# Minibinder substitutions against Peptidase P60

## Sequences and site

The target was Peptidase P60 from Alphaproteobacteria, possibly a single domain of the protein: MMSMQMEVVTEAKSWLGTPYRHQASLKHVGCDCLGLLRGVWREVKGDEPELAPPYAPRWSDATKNDLLLEMAERNFCRKSQGAEIEVGDILLFKYRQNLPTRHVAIAISSDEFIHAYAGRGVVVNSFSAWWQRHMAGHFSWHYAAKS

The starting design was a 94-residue minibinder: MYDEEGREILELLERMLEKNKGNPAYAALIKREIDTFKSLSELYEKNGLGPVSKDLSNAFFMAADLDSFWEKHGMKNLSEDEKRLMEILEKKLE

In silico complex, binder last:
Amino acid sequence: MMSMQMEVVTEAKSWLGTPYRHQASLKHVGCDCLGLLRGVWREVKGDEPELAPPYAPRWSDATKNDLLLEMAERNFCRKSQGAEIEVGDILLFKYRQNLPTRHVAIAISSDEFIHAYAGRGVVVNSFSAWWQRHMAGHFSWHYAAKS
Amino acid sequence: MYDEEGREILELLERMLEKNKGNPAYAALIKREIDTFKSLSELYEKNGLGPVSKDLSNAFFMAADLDSFWEKHGMKNLSEDEKRLMEILEKKLE
């Protein structure tokens, strides 16, 4: 029986080459970074955890809350800073510490992640020093709670 | 098609490319950003998705590509065009 970690990674990899499309979540047709995560969730867990929040300024403008990070905290298990990156883990990124989180990826090994990248689609990226310094959150799935 | 902000982004990138022809690695990065911006604009126009300038993922990745390149190569004295471009991108990421 395949572990949930391997189900997540297998599903994420099946999205490779999906074109980038804002607010979409359709394998091999189009997705954005959250759309990739939503697609993997649907396959592995069934129902999506929440309605996909729009990237609309009014969500981020209301209280300067980090809505993507907050959604992740509600739906996944936050790992401490410096924890090992395990396959299937969810990685959130921001450009500067005082800005909201704007990007999400799925780890496929300790040093690579998969994400939907504007202009390239769903691709694998190295977890280089720059990305490590810009990580805003590190999460695992609720494996025990959902099994 | 580009809105006013998208035209400014592209104009900044094209001036940066012209000024940095003597740095092949940097010119290649800038050229890739230009090509990506144009390709996304064509895709967005074809699919009715609005101007590419409003795409926060493109803004994030352009900022990430440039900032990581500048850091890796110790480029500390950014031109006015480079500073203006980052001002635009950072504001979008707020």

The binder met the target mainly through its helix 3, which lay across an aromatic surface that included target Y95, H103, Y117, W130 and W131. Binder helix 4 reached the target loop carrying Y95, R96 and L99, and helix 2 approached target R120.

Nothing here came from a binding measurement; all structures and effects were predicted. Each trial made one substitution in the template, meaning the best design up to that point.

## Helix 4 and the edges of the interface

Trial 1 was E94A, and the predicted call was no difference. The binder's C-terminal glutamate had rested against target L99. Alanine gave up that contact and made a backbone hydrogen bond to target R102 instead, an interaction that needs no particular side chain. The starting design remained the template.

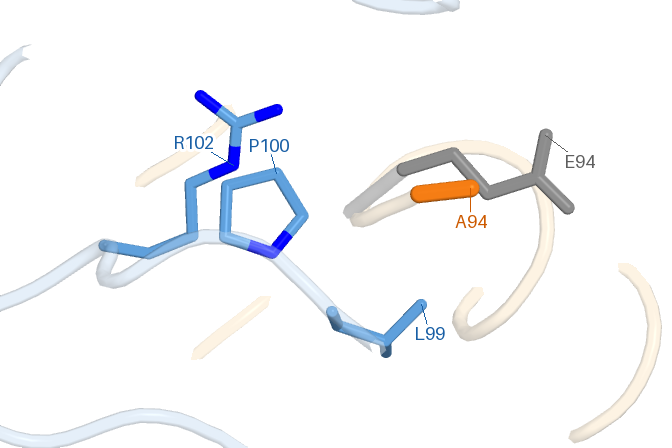
E94A near target L99, P100 and R102, with the old side chain in gray, the new one in orange and the target's residues in blue. Each close-up shows one of several predicted models, with close polar atoms joined by dashes; the discussion ignores those that don't recur across predictions.

What was modeled in trial 2 was S68N, and it appeared to leave binding unaffected. Serine and asparagine, both small and polar, lay against target W130 from helix 3. Elsewhere, binder F61 gained a backbone hydrogen bond to target Y117 and binder D65 a salt bridge to target R120, but these brought no net advantage and S68 was retained.

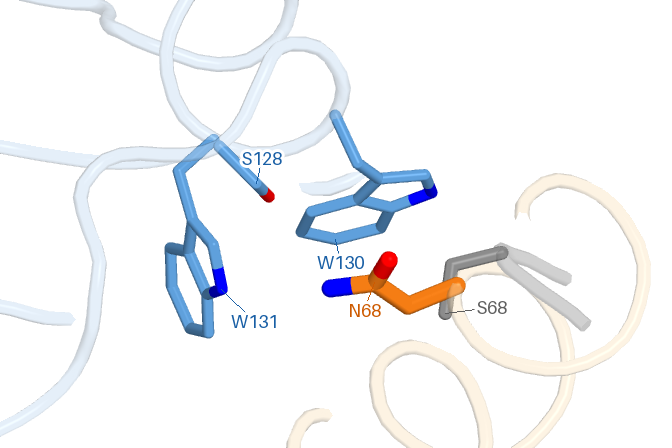
S68N with target S128, W130 and W131.

In trial 3, E94K was predicted to make the binder neither tighter nor looser than the template. Lysine touched target L99 just as glutamate had. Both have an aliphatic stem that can lie against a leucine, which may be why reversing the charge mattered so little. The template was unchanged.

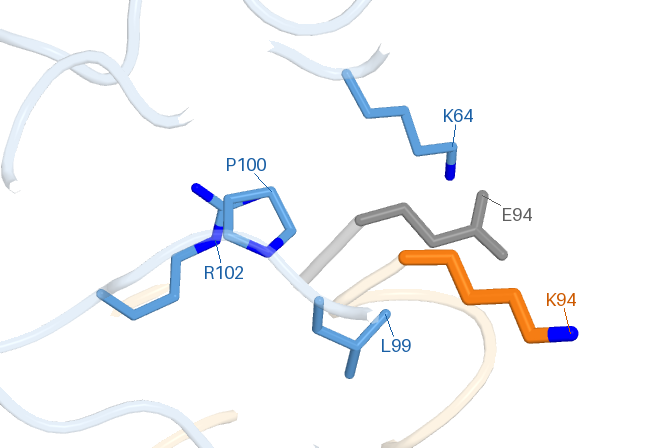
E94K with target K64, L99, P100 and R102.

Upon D55S, in trial 4, the complex was predicted to form about as readily as before. The aspartate, in the loop leading into helix 3, had only grazed target H22, and serine made no lasting contact. There seemed to be little to lose here in this pose, and D55 stayed.

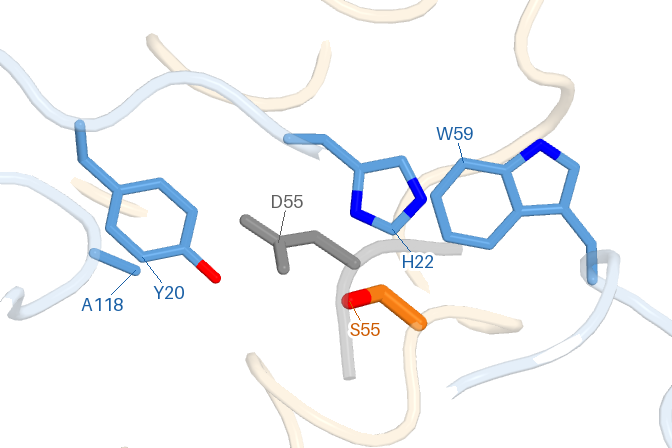
D55S with target Y20, H22, W59 and A118.

The E94H variant of trial 5 showed no gain and no loss in predicted binding. The histidine ring took over the glutamate's contact with target L99 and added nothing new, so it was not adopted.

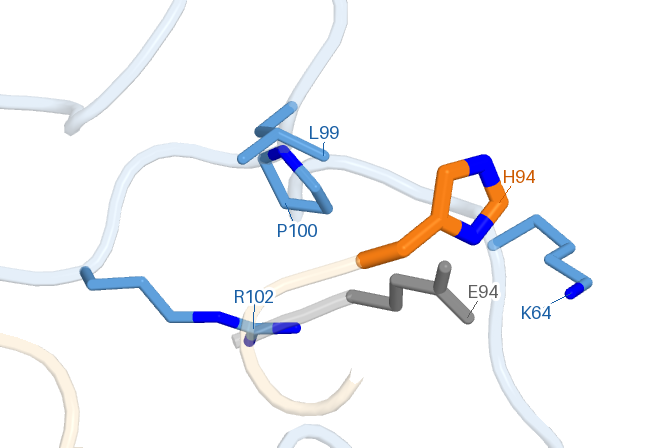
E94H with target K64, L99, P100 and R102.

Trial 6 was T36A: predicted binding held steady versus the template. On helix 2, threonine had brushed target A118 and G119, while the shorter alanine brushed only G119. The threonine's hydroxyl and methyl groups apparently contributed little at this distance. The template kept T36.

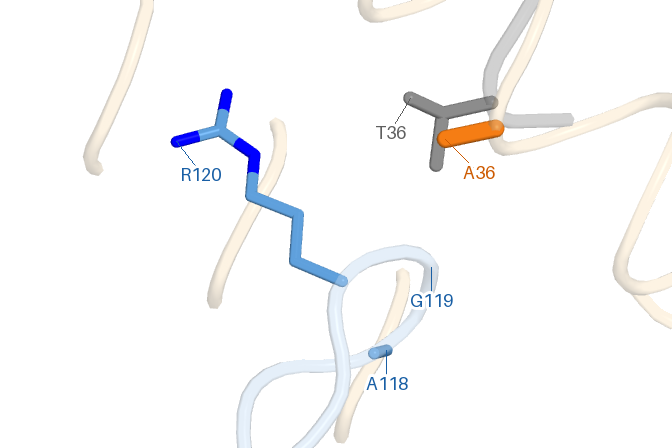
T36A with target A118, G119 and R120.

Trial 7 was E90G, and the computed call was no difference. This helix 4 glutamate had leaned on target Y95 and formed a salt bridge with target R96. Glycine kept neither interaction, and binder D67 also lost its hydrogen bond to target W130. The contacts did not explain why such losses were tolerated, although exposed salt bridges often add little because water competes for both partners. E90 stayed.

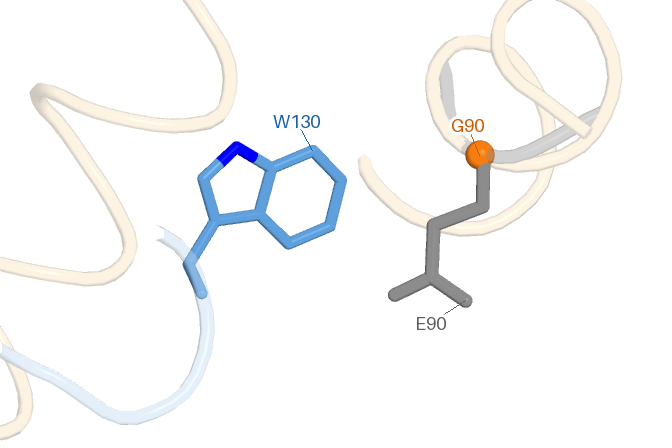
E90G with target W130, the old binder laid onto the new pose.

Trial 8 modeled E94L, which appeared to leave binding to the target unaffected. Leucine met target L99, as glutamate had. Binder D65 gained a salt bridge to target R120, while binder R32 lost contact with that same arginine. With small, basic, aromatic and hydrophobic replacements all equivalent, the binder's last residue seemed to have little say in binding. The starting design was still the template.

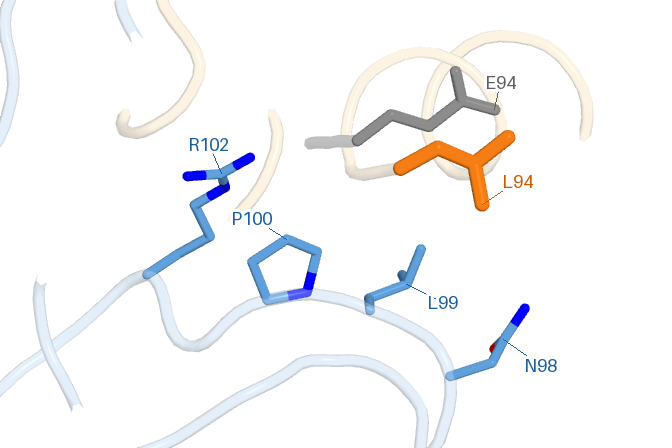
E94L with target N98, L99, P100 and R102.

## Helix 3 and the loop before it

In trial 9, F61H was predicted to make the binder tighter than the template. The phenylalanine, in the middle of helix 3, had sat against target H103, Y117 and A118. Histidine kept those neighbors, reached target Y20, and hydrogen-bonded to H103 and to the backbone of A118. Its own backbone also bonded to Y117.

This patch offered polar groups that a phenyl ring cannot pair with. An imidazole is similarly flat but can donate and accept hydrogen bonds, which plausibly accounted for the gain. The backbone bond to Y117 was a less likely cause, since it had also appeared with S68N to no effect. F61H was carried forward.

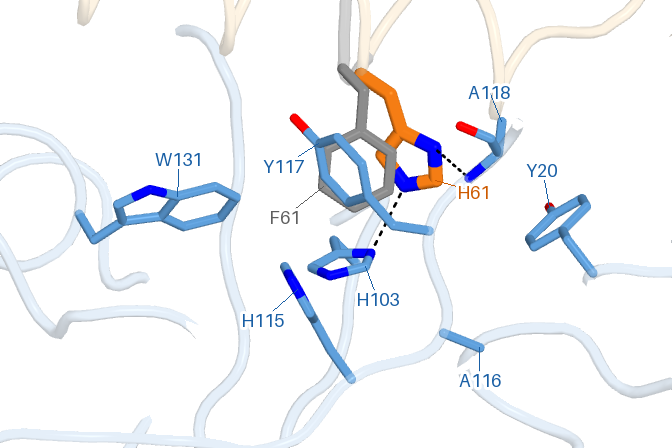
F61H with target Y20, H103, H115, A116, Y117, A118 and W131.

Upon K54E, in trial 10, the complex was predicted to form far more readily. The lysine, in the loop before helix 3, had made only glancing contact with target W59. With glutamate there, the binder shifted its pose, and the backbones of E54 and binder P51 hydrogen-bonded to target R58. On helix 2, Y44 came against R58 and L40 against target A118. Binder F60 moved away from target K94, R102 and H103.

Replacing a positive charge with a negative one may have let the loop approach the arginine. The bond from E54 used its backbone, however, so the benefit probably came from the new pose as a whole more than from a direct charge pair. The template became F61H+K54E.

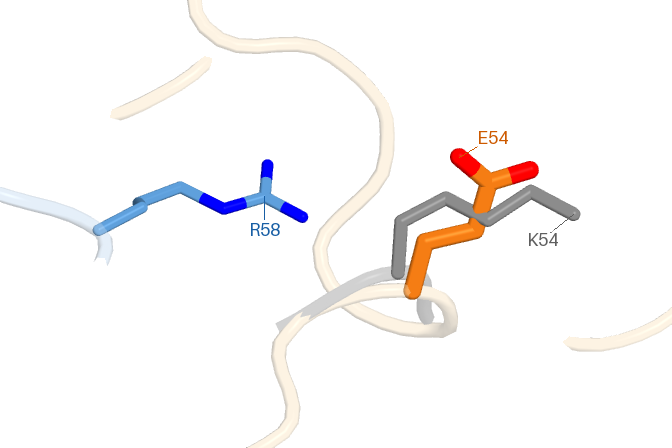
K54E with target R58, the old binder laid onto the new pose.

The A64T variant of trial 11 was predicted to bind the target worse and was dropped. Alanine on helix 3 had fitted against target W130 and W131, and threonine touched the same pair. Farther along the helix, binder D67 lost its salt bridge to target R133, and binder S68 and E71 lost their hold on target S128. The bulkier, β-branched side chain may have nudged this end of the helix away. A new salt bridge from binder E54 to target R58 did not compensate, nor did new contacts from binder L56 and M86 to target Y95 and W130, respectively.

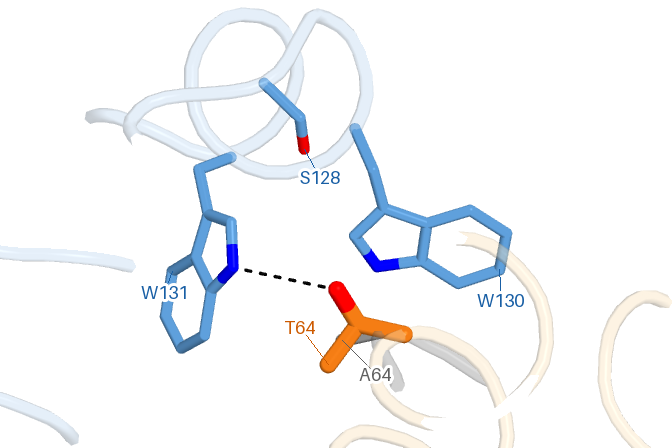
A64T with target S128, W130 and W131.

Trial 12 was L56P: predicted binding deteriorated versus the template. Leucine, at the start of helix 3, had lain against target R96. Proline touched target Y95 instead, and binder D65 no longer pressed against target Y117. Proline is often tolerated in the first turn of a helix, but its short, rigid ring probably could not match leucine's reach and may have altered how the helix was seated. L56 was retained.

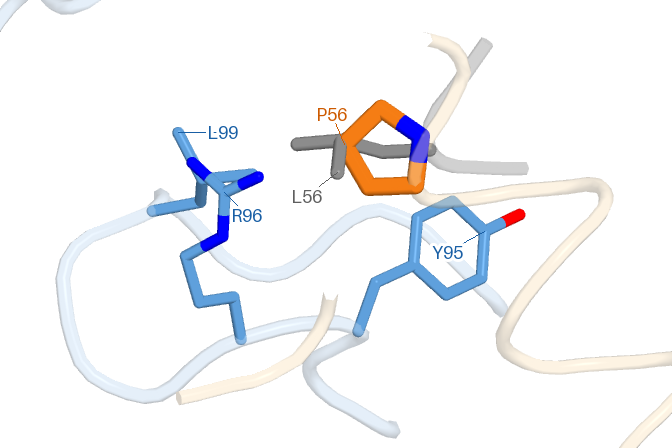
L56P with target Y95, R96 and L99.

## Helix 2 and the flanks of the site

Trial 13 was L40Q, and the predicted call was no difference. Glutamine on helix 2 preserved leucine's contact with target A118, suggesting that this spot accepted a polar side chain of similar size. Binder E54 lost its backbone hydrogen bond to target R58 without evident cost. The template kept L40.

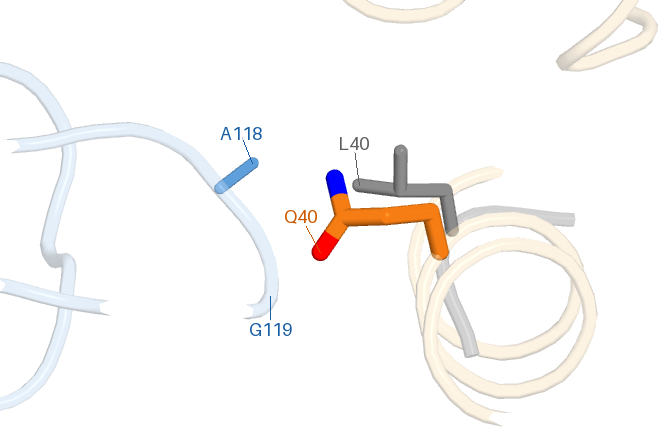
L40Q with target A118 and G119.

What was modeled in trial 14 was L49F, and it appeared to leave binding unaffected. The backbone of this loop leucine had hydrogen-bonded to target R58. Phenylalanine had no persistent contact with the target, and the bond from binder P51 to R58 disappeared as well. Individual bonds around this arginine thus seemed dispensable. The substitution was not kept.

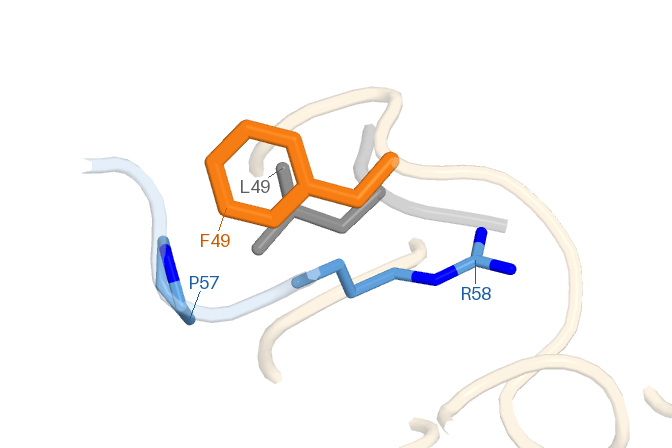
L49F with target P57 and R58.

In trial 15, E71M was predicted to make the binder looser than the template. The glutamate, toward the far end of helix 3, had lain against target S128 and hydrogen-bonded to the backbone of target A129. A carboxylate suits an exposed backbone NH at the start of a helix, and methionine is a poor stand-in for it. M71 came away from the target and binder D67 lost its salt bridge to target R133, though binder L56 gained contact with target Y95. As with A64T, the loss of polar anchoring at this end was the likely cause. E71 stayed.

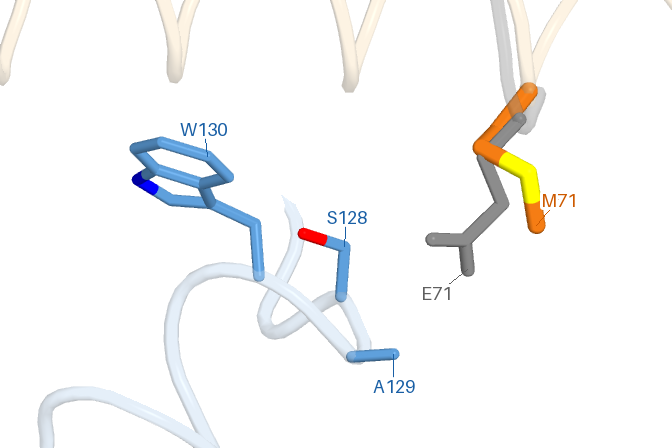
E71M with target S128, A129 and W130.

Upon R32D, in trial 16, the complex was predicted to form far less readily. The helix 2 arginine had lain against target R120 despite their like charges. Aspartate might have seemed the natural partner, but it made no sustained contact and the pose shifted. Binder L40 left target A118, L56 left target R96, and S57 lost its hydrogen bond to target Y95. Binder S57 and F60 returned to their starting partners, target Y20 and F93, while binder Y44 met target H22.

Arginines can stack through their flat guanidinium groups, and aspartate may simply have been too short to reach. Yet the R32 contact had vanished harmlessly with E94L in the earlier pose, so the large penalty probably reflected the wider rearrangement. R32 was retained.

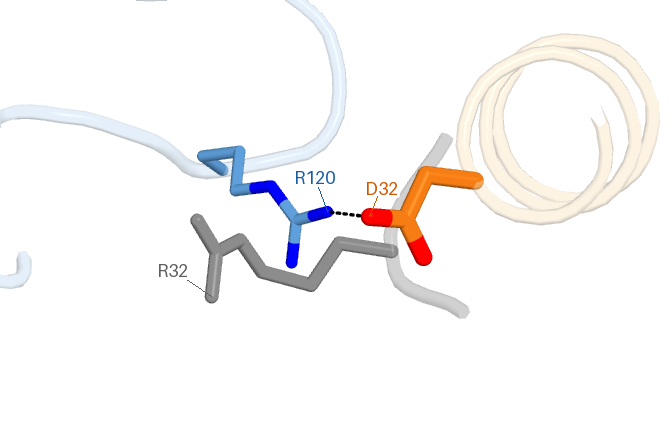
R32D with target R120.

The L43Y variant of trial 17 brought no gain and no loss in predicted binding. Neither leucine nor the larger tyrosine engaged the target from this helix 2 position. The backbone bond from binder E54 to target R58 was again lost without consequence, and the template stood.

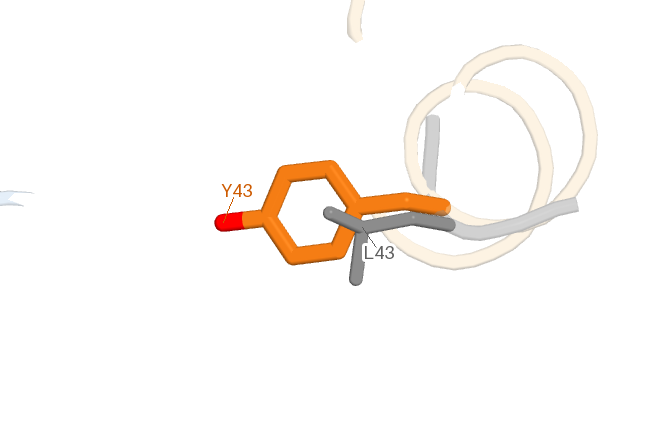
L43Y, with no target residue close enough to be drawn.

## The resulting design

The best design overall was F61H+K54E, which had a confidently modeled interface and was predicted to bind far better than the start.

Its sequence was: MYDEEGREILELLERMLEKNKGNPAYAALIKREIDTFKSLSELYEKNGLGPVSEDLSNAFHMAADLDSFWEKHGMKNLSEDEKRLMEILEKKLE

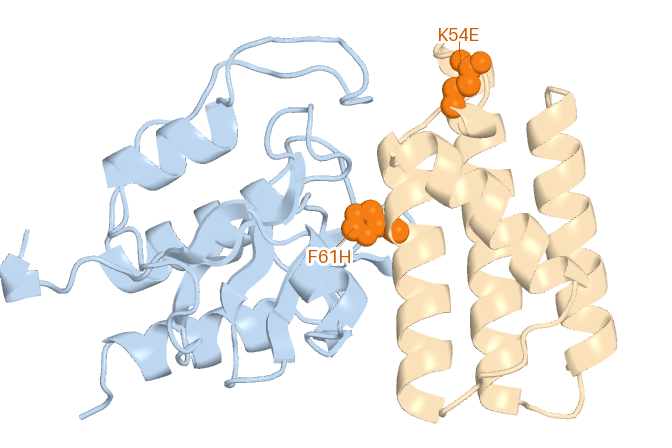
The whole final complex, with the target in pale blue, the binder in pale orange and the side chains that differ from the start as orange spheres.

## What the target wanted from a binder

The predictions favored an interface carried by helix 3. Binder F60, never itself substituted, lay among target Y95, W130, W131 and H134. Position 61 did better with a polar ring than with phenylalanine, and in the final pose H61 sat against target H103, Y117 and W131. Position 64 favored a small alanine against the tryptophans, and position 56 a leucine that reached target R96. Polar side chains lined the rest of the helix: D65 bonded to target Y117, D67 to R133, S68 to S128, and E71 to the backbone of A129.

On the flanks, the models preferred glutamate to lysine at binder position 54, with the loop gathered around target R58, and a long arginine at position 32 beside target R120. Binder positions 40, 43 and 49 tolerated the replacements tried, as did 36, 55, 68, 90 and 94 in the earlier pose.

The predictions argued against β-branched bulk at 64, proline at 56 and a hydrophobic replacement for the carboxylate at 71. Most of all, they argued against aspartate at 32, however attractive an opposite charge next to target R120 might look.